# Designing a Minibinder Against the Sigma Factor SigW

## The site and the starting design

A single aspartate, exposed on a short loop, gives this site its most distinctive feature: a compact negative charge beside a surface that is otherwise largely greasy. The target is SigW, an RNA polymerase sigma factor from Exiguobacterium. Sigma factors direct RNA polymerase to particular promoters.

Target sequence: MERLTTRLVDELRSGNHDSFAELVELYKDGVFAVAYKILYDRGEAEDAAQETFIRAYTRIDTYDPQYKFKTWLYRIATNVAIDRLRKRKPEYSMDAEIAGTDGLTYQDHLADEAPQPDAQVVHREIRGEMHEAIKQLPDKYRIPLLLKYVDDLSLKEISVMIDMPVATVKTRIFRGREMLKTIFQNREGFN

The binder was a minibinder of 65 residues.

Starting design: QFFFELLFENDEFLKNFSKKQRKIIRKAMRKMRKRYGEEGERERLEALKGLTPDELIIYLAIFYN

Predicted complex (target, then binder):
Amino acid sequence: MERLTTRLVDELRSGNHDSFAELVELYKDGVFAVAYKILYDRGEAEDAAQETFIRAYTRIDTYDPQYKFKTWLYRIATNVAIDRLRKRKPEYSMDAEIAGTDGLTYQDHLADEAPQPDAQVVHREIRGEMHEAIKQLPDKYRIPLLLKYVDDLSLKEISVMIDMPVATVKTRIFRGREMLKTIFQNREGFN
Amino acid sequence: QFFFELLFENDEFLKNFSKKQRKIIRKAMRKMRKRYGEEGERERLEALKGLTPDELIIYLAIFYN
Repeated sequence: MERLTTRLVDELRSGNHDSFAELVELYKDGVFAVAYKILYDRGEAEDAAQETFIRAYTRIDTYDPQYKFKTWLYRIATNVAIDRLRKRKPEYSMDAEIAGTDGLTYQDHLADEAPQPDAQVVHREIRGEMHEAIKQLPDKYRIPLLLKYVDDLSLKEISVMIDMPVATVKTRIFRGREMLKTIFQNREGFN
Repeated sequence: QFFFELLFENDEFLKNFSKKQRKIIRKAMRKMRKRYGEEGERERLEALKGLTPDELIIYLAIFYN
């Protein structure tokens, strides 16, 4: 984002590959943070960060300098993290559990109504509740919500990234928002 | 220090947000002030102190956008 980044990218594109090590040092913590918010696993986020810089290096000629390098780089990091999330065991992926019949037993334990807060929930601090609520959202709601509001992606971009129809993306974002609202409705008191 | 002042006076904090995200923040603050007045806006923003930039954007988008 700075003059240093612009110079280092220009040097790299001109064939000076020593500049890449400096770019890695500038952005490694940010790339890790982008991956970690998706993966919630330190080892996987470190692996995703390494993969991100490998892809950035091999794709540097596709980078358009009229856009911020940080934005381009973090988009790669997001893609890498989503790819790794989808490659986890299928029963943990965004779509794998829907194909099985595990919903039969799971349905026997689920009410059709939203769970009501109990007394233990009332004692949490708002900071801890927001953090835990986002972390505990099912990936199919959490990931589109993060991509929409944190990564500032359009519905079309999210649709391509997670390989779901735009209509499904819209529904998942809506449901993720409603789940978070339910957790916080008693704390706002004024909505 | 009031978190409200941090949002207006800390360029480093605001750099955590995209142009679209800053628009979400400004809209939320206008809605808070319109609904609760200036002191109500400050009080509600102070309750959000300690949220990460990501958590703050999601909260404001959900409840005020």

The aspartate is the target's Asp152. In the starting design, the binder's Ser18 hydrogen-bonded to it and Lys20 lay against it. Nearby, the side chain of binder Gln21 hydrogen-bonded to the backbone of target Tyr149 and Val150. The binder's last helix, roughly residues 54 to 64, covered target helices that present Met130, Ile134, Lys181 and Phe184. Every structure and every verdict on binding here was computed; no laboratory measurement supports them.

## The end of the last helix

The first design carried four changes: A47I, A61D, F63W and N65D. Ala47 and Asn65 had made only marginal contact with the target, Ala61 had rested on Tyr149, and Phe63 had covered Lys181 and Phe184. Predicted binding was reduced, so the starting design remained the working design. Yet the model showed new contacts: Ile47 reached Ile126 and Phe190, Asp61 and Asp65 each formed a salt bridge with Arg177, and Trp63 hydrogen-bonded to Asn191. The contacts do not explain the result.

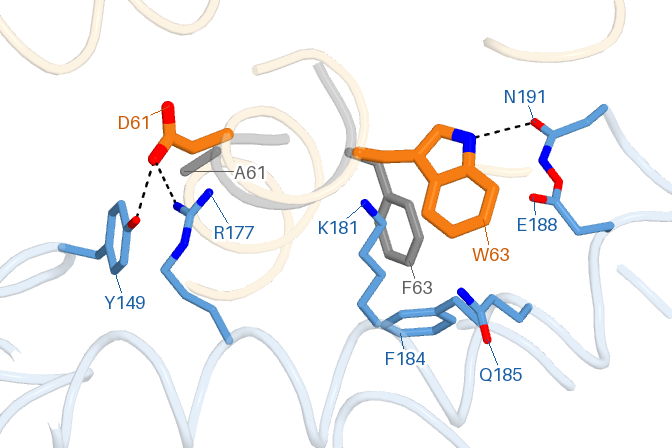
Close-up of F63W and A61D, with the old side chains in gray, the new ones in orange and target residues including Tyr149, Arg177, Phe184 and Asn191 in blue. Only one of the repeated predictions is pictured each time, with dashes for its possible hydrogen bonds; some don't hold up in repeat predictions, and the text doesn't count them.

## Gln21 and the Tyr149–Val150 backbone

Next came Q21T with I62W. Gln21 made the backbone hydrogen bonds described above, while Ile62, on the last helix, sat against Arg177, Leu180 and Lys181. Predicted binding was greatly reduced, and the working design stood. The model gave no reliable placement for this variant, so new contacts cannot be read. Threonine is shorter than glutamine and tryptophan much bulkier than isoleucine; either mismatch may have contributed.

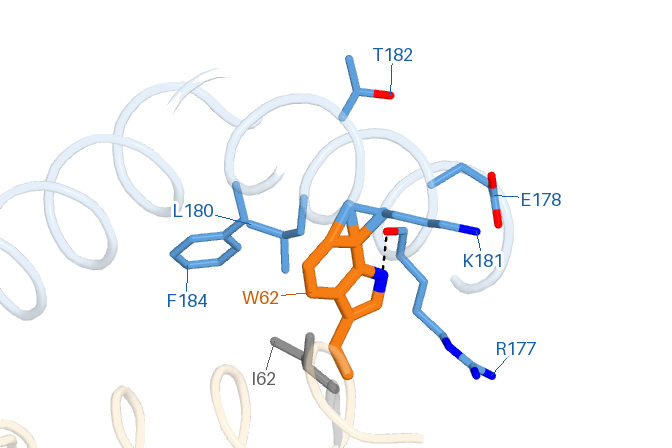
Close-up of I62W beside target residues Arg177, Leu180, Lys181 and Phe184.

Another design paired Q21F with N65Y, the latter at a loop position that had only grazed Arg177. Again predicted binding was greatly reduced, and nothing was carried forward. No trustworthy pose emerged here either. Phenylalanine cannot replace glutamine's side-chain hydrogen bonds, a likely handicap, though the partner change clouds the inference.

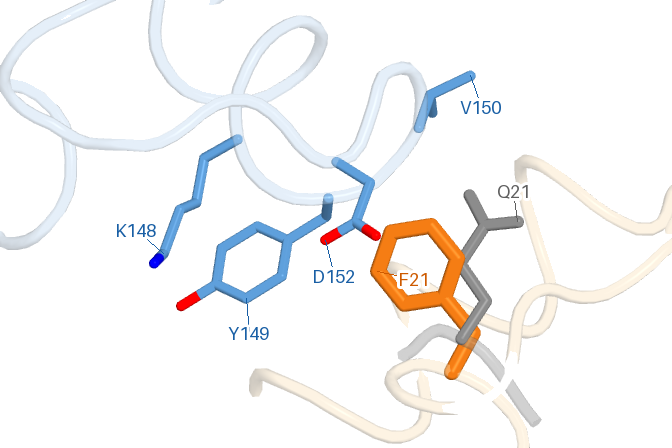
Close-up of Q21F beside target residues Tyr149, Val150 and Asp152.

## Position 55 and its surroundings

Attention moved to the start of the last helix with L51M and E55A. Leu51 had touched Met130; Glu55 had lain over Met130, His131 and Ile134 and hydrogen-bonded to His131. Predicted binding was reduced, leaving the working design unchanged. Met51 kept its contact with Met130, but Ala55 lost both the hydrogen bond and the contact with Ile134. Losing a polar, longer side chain at 55 is a plausible reason.

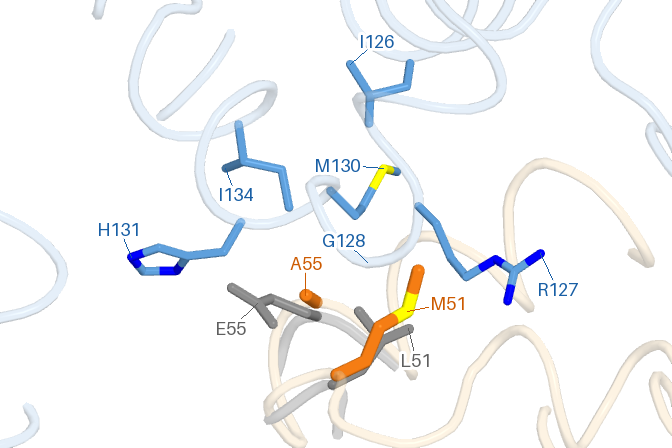
Close-up of E55A and L51M beside target residues Arg127, Met130, His131 and Ile134.

A broader set followed: K20N, D54A, E55Y and N65D. Lys20 had contacted Asp152, Asp54 had touched Val150, and Asn65 had barely met Arg177. Predicted binding was essentially unchanged, so the set was not carried forward. Asn20 hydrogen-bonded to Asp152, Ala54 still met Val150, and Tyr55 kept the hydrogen bond to His131 while adding contact with Arg127. Tyrosine is both polar and aromatic, which may be why it could stand in for glutamate.

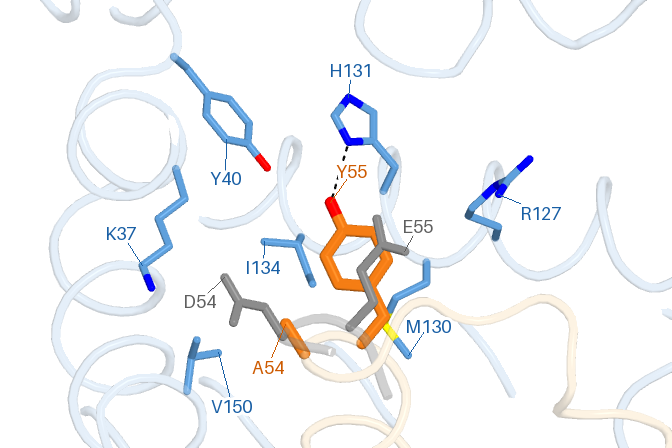
Close-up of E55Y and D54A beside target residues Arg127, Met130, His131 and Val150.

The following design combined R35Y, L51N, E55M and F63Y. Arg35 had only skimmed Asn191, whereas the other three positions had made the contacts already described. Predicted binding was greatly reduced, and the working design stayed as it was. Asn51 still touched Met130 and Met55 kept its hydrophobic neighbors but not its hydrogen bond to His131; Tyr63 exchanged Lys181 for Phe190. The lost polar contact at 55 may have mattered, but four changes came together.

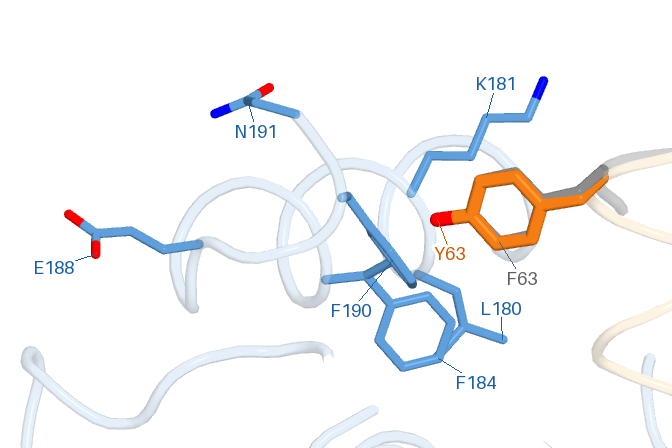
Close-up of F63Y beside target residues Lys181, Phe184, Phe190 and Asn191.

## Ile58, position 63 and the greasy surface

One design joined I58R to F63W. Ile58, in the middle of the last helix, had packed against Met130 and Val150, and Phe63 against Lys181 and Phe184. Predicted binding was greatly reduced; the working design was kept. The variant had no dependable pose. A charged arginine is costly to bury among hydrophobic side chains, which probably counted against it.

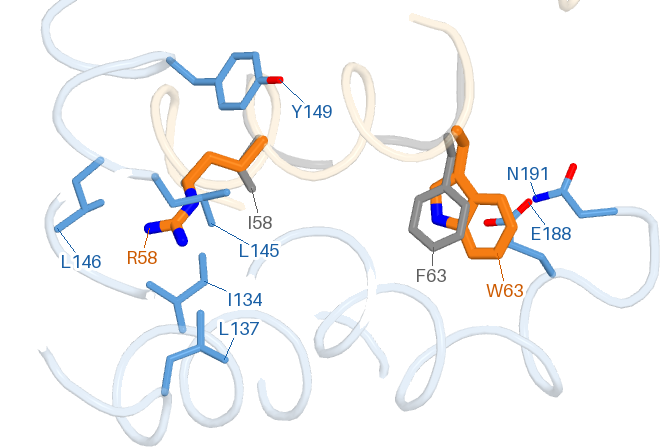
Close-up of F63W and I58R, laid onto the earlier design's pose, beside target residues Ile134, Leu145, Leu146 and Asn191.

A smaller alteration at the same end was R44K with F63M. Arg44, on the preceding helix, had lain against Phe190. Predicted binding was improved, and both changes were carried into the working design. Lys44 only brushed Glu188 and Asn191, while Met63 held Lys181 and Phe184 and added Gln185. Methionine's flexible, hydrophobic chain may adapt well here, although the pair cannot be separated.

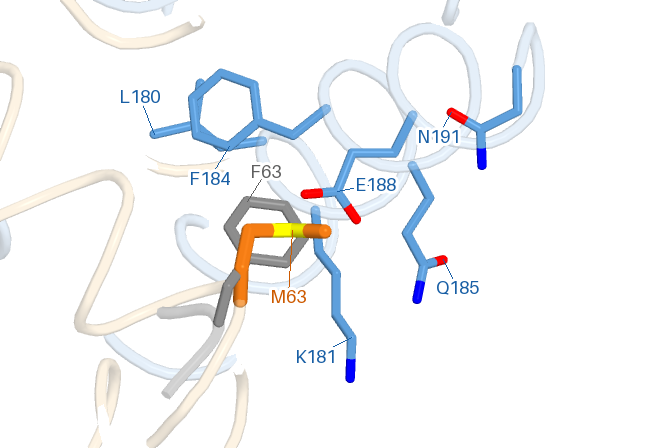
Close-up of F63M beside target residues Lys181, Phe184 and Gln185.

With Met63 and Lys44 in place, D54M and I58F were tried together. Asp54 touched Val150; Ile58 now sat against Ile134 and Val150. Predicted binding was reduced, and neither change was kept. Phe58 actually reached more of the target, including Leu145, Leu146 and Leu180, while contacts from Leu51 to Met130 and Met63 to Gln185 disappeared. The larger ring may have fitted at its neighbors' expense.

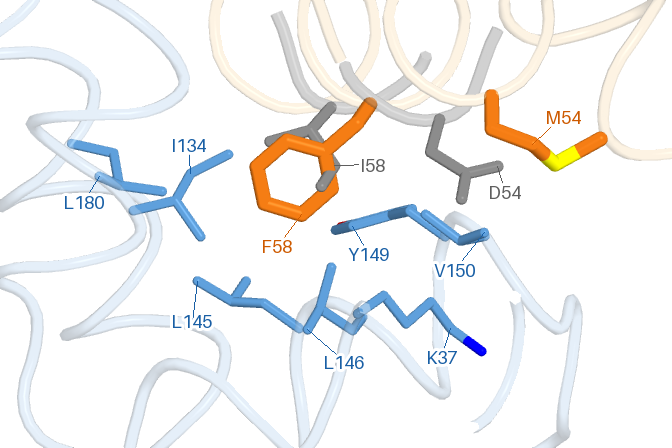
Close-up of I58F and D54M beside target residues Ile134, Leu145, Val150 and Leu180.

Position 58 was altered again in E55L with I58K. Glu55 was hydrogen-bonded to His131 and also touched Ile134. Predicted binding was greatly reduced, with the working design retained. No pose was reliable enough to interpret. Lysine, like arginine, would place a charge against a hydrophobic patch, a likely penalty.

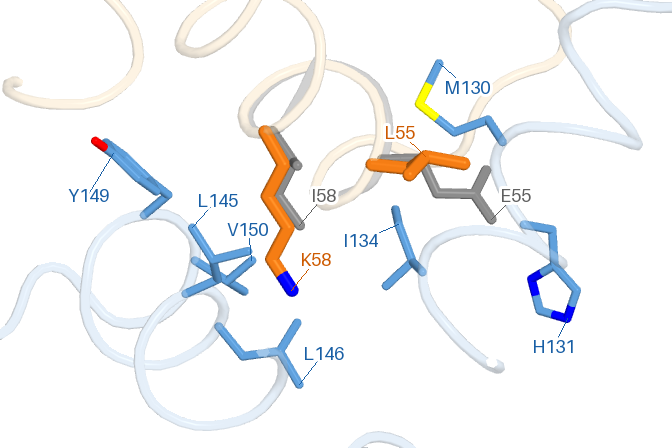
Close-up of I58K and E55L, laid onto the earlier design's pose, beside target residues Met130, His131, Ile134 and Val150.

## The helix 4 side and the Asp152 loop

Four scattered changes came next: K44V, K49A, D54N and Y64G. Lys44 made slight contact with Glu188 and Asn191, Lys49 hydrogen-bonded through its own backbone to Arg127, Asp54 touched Val150, and Tyr64 hydrogen-bonded to Glu188. Predicted binding was greatly reduced, and the working design did not move. Its pose was too uncertain to show what replaced those contacts. Glycine has no side chain to reach Glu188 and tends to loosen helices, one possible cause among four.

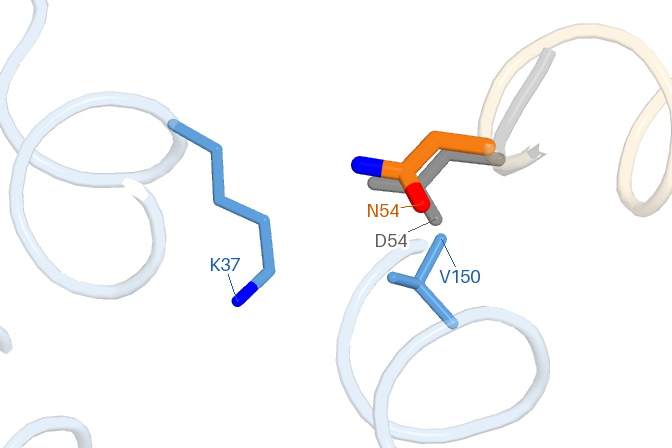
Close-up of D54N beside target residues Lys37 and Val150.

Another set of four was S18T, K20R, A47K and E55Q. Ser18 and Lys20 both faced Asp152, Ala47 was at the fringe near Arg127, and Glu55 met His131 and Ile134. Predicted binding was improved, and all four entered the working design. Thr18 kept its hydrogen bond to Asp152 and packed on it too; Arg20 formed a salt bridge with that aspartate and hydrogen-bonded to its backbone. Gln55 turned to Arg127, hydrogen-bonding to its backbone, and to Met130. Lys47 remained peripheral. Arginine's charge suits an exposed acid, but the gain belongs to the set.

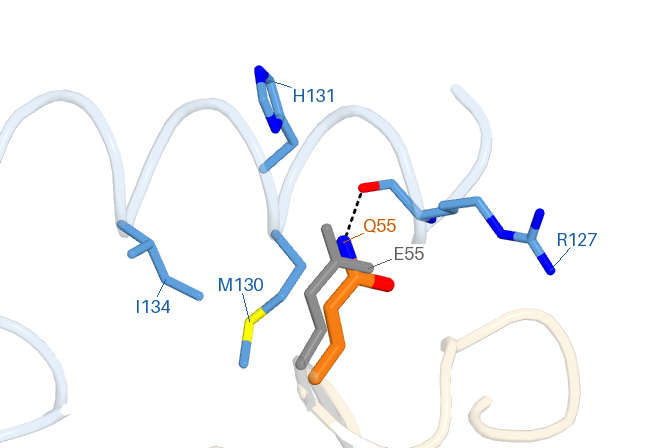
Close-up of E55Q beside target residues Arg127, Met130, His131 and Ile134.

The next design held E41A and R42K, both on helix 4 and neither in steady contact with the target. Predicted binding was essentially unchanged, so the working design was left alone. The new side chains made no steady contact either, consistent with positions that lie away from the interface.

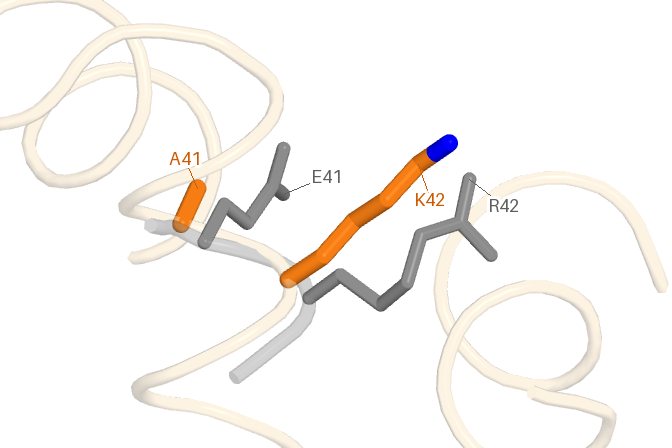
Close-up of E41A and R42K, with no target residue near enough to be drawn.

## Across the whole interface

A wider design brought R20I, I57R, Y59W and I62W. Arg20 held Asp152, Ile57 lightly touched Tyr149 and Val150, Tyr59 packed against Phe184 and Phe190 and hydrogen-bonded to the latter's backbone, and Ile62 covered Arg177, Leu180, Lys181 and Phe184. Predicted binding was greatly reduced; none of the four was kept. The model could not place the variant with confidence. Isoleucine cannot pair with Asp152's charge, a plausible part of the loss.

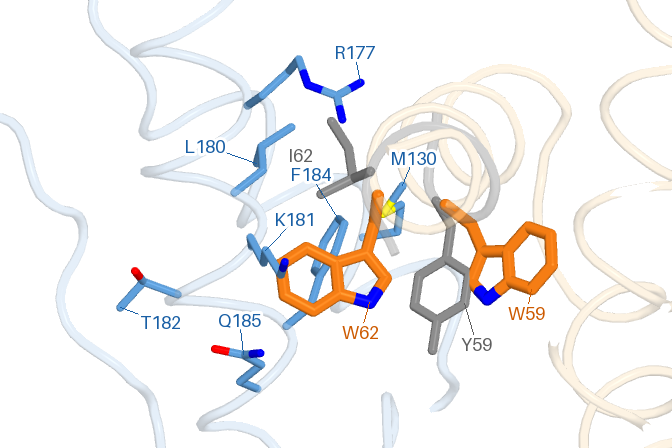
Close-up of I62W and Y59W, laid onto the earlier design's pose, beside target residues Met130, Arg177, Leu180 and Phe184.

T18K, R20W, T52Y and I62E were then combined. Thr18 and Arg20 both engaged Asp152, Thr52 leaned on Arg127, and Ile62 occupied the site just described. Predicted binding was greatly reduced, and the working design persisted. Once more there was no sound pose. Tryptophan lacks arginine's charge, and glutamate is poorly suited to a greasy contact; either could have hurt.

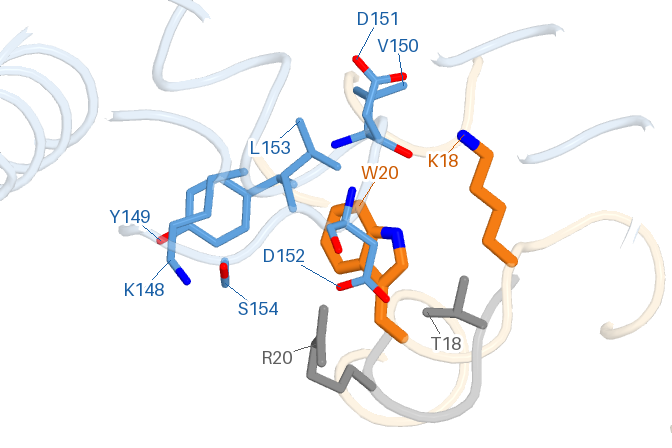
Close-up of R20W and T18K, laid onto the earlier design's pose, beside target residues Tyr149, Val150 and Asp152.

Two neighbors on helix 3 were changed in Q21I with I24A. Gln21 bonded to the Tyr149 and Val150 backbone and touched Asp152; Ile24 packed on Tyr149. Predicted binding was greatly reduced, and neither change advanced. This time the pose was readable: Ile21 kept only Asp152, and Ala24 had no steady contact. Lost hydrogen bonds and a shortened hydrophobic side chain together offer a reasonable explanation.

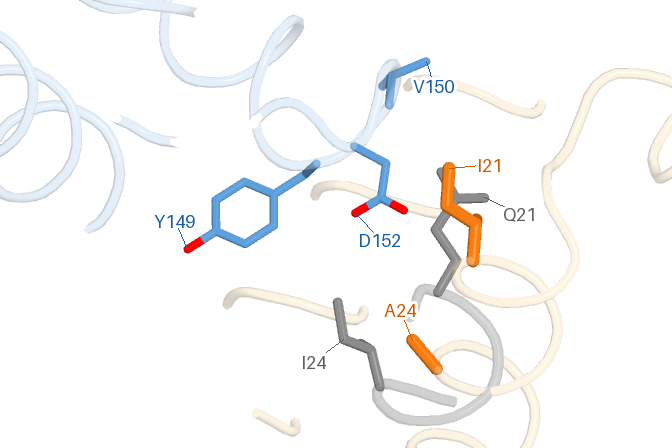
Close-up of Q21I and I24A beside target residues Tyr149, Val150 and Asp152.

Finally, Q21Y, D54Y, Q55W and Y59L were made together. Gln21 and Tyr59 had the roles already given, Asp54 touched Val150, and Gln55 bonded to the Arg127 backbone and packed on Met130. Predicted binding was greatly reduced, so the working design stood. No credible pose was available. Leucine cannot make tyrosine's side-chain hydrogen bond, one likely loss among several.

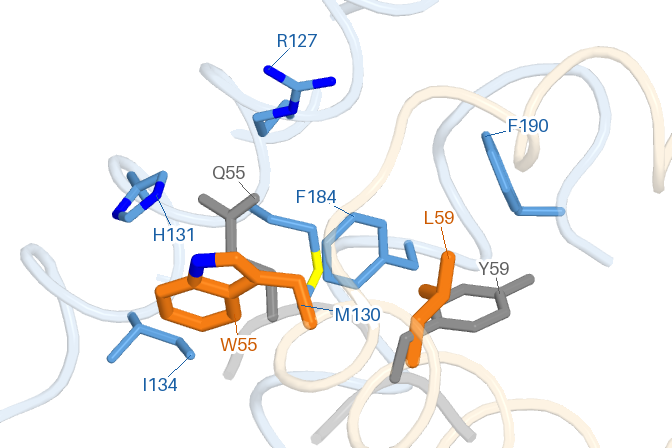
Close-up of Q55W and Y59L beside target residues Arg127, Met130, Phe184 and Phe190.

The best design overall was therefore the one carrying S18T, K20R, R44K, A47K, E55Q and F63M, with predicted binding improved over the start.

Final design: QFFFELLFENDEFLKNFTKRQRKIIRKAMRKMRKRYGEEGEREKLEKLKGLTPDQLIIYLAIMYN

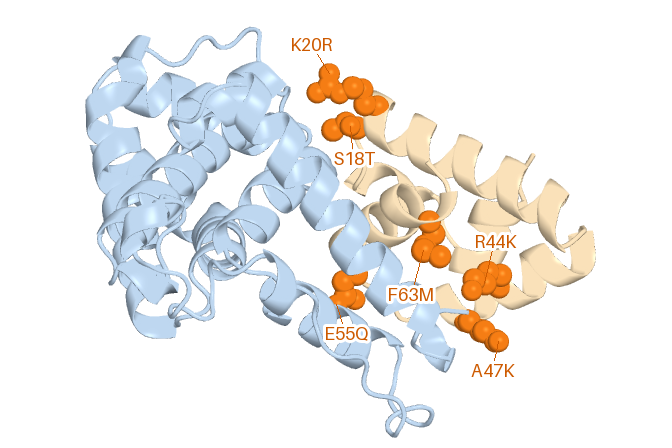
The whole final complex, with the target in pale blue, the binder in pale orange and the side chains that differ from the start as orange spheres.

## What this target wants from a binder

The predictions favor a polar anchor at the Asp152 loop. Arginine at 20 and threonine at 18 belonged to an improved set, while isoleucine or tryptophan at 20 appeared only in greatly reduced ones. Glutamine at 21 looks hardest to replace: threonine, phenylalanine, isoleucine and tyrosine all coincided with large losses, though never alone. Beside it, isoleucine at 24 supplies a hydrophobic contact to Tyr149.

On the last helix, the greasy surface favors isoleucine at 58 and 62. Charge at either position accompanied large losses, as did tryptophan at 62; phenylalanine at 58 also fared worse. Methionine at 63 came with an improvement, whereas tryptophan and tyrosine there did not. Tyrosine at 59 is best kept, since it offers both an aromatic face and a hydrogen bond.

Position 55 favors a polar side chain that can still pack: glutamine was in an improved set and tyrosine in a neutral one, while alanine, methionine, leucine and tryptophan all sat in reduced ones. Positions 41 and 42 appear free to vary. Because most changes were tested in groups, these are preferences to test singly, not rules. More contacts did not always mean stronger predicted binding.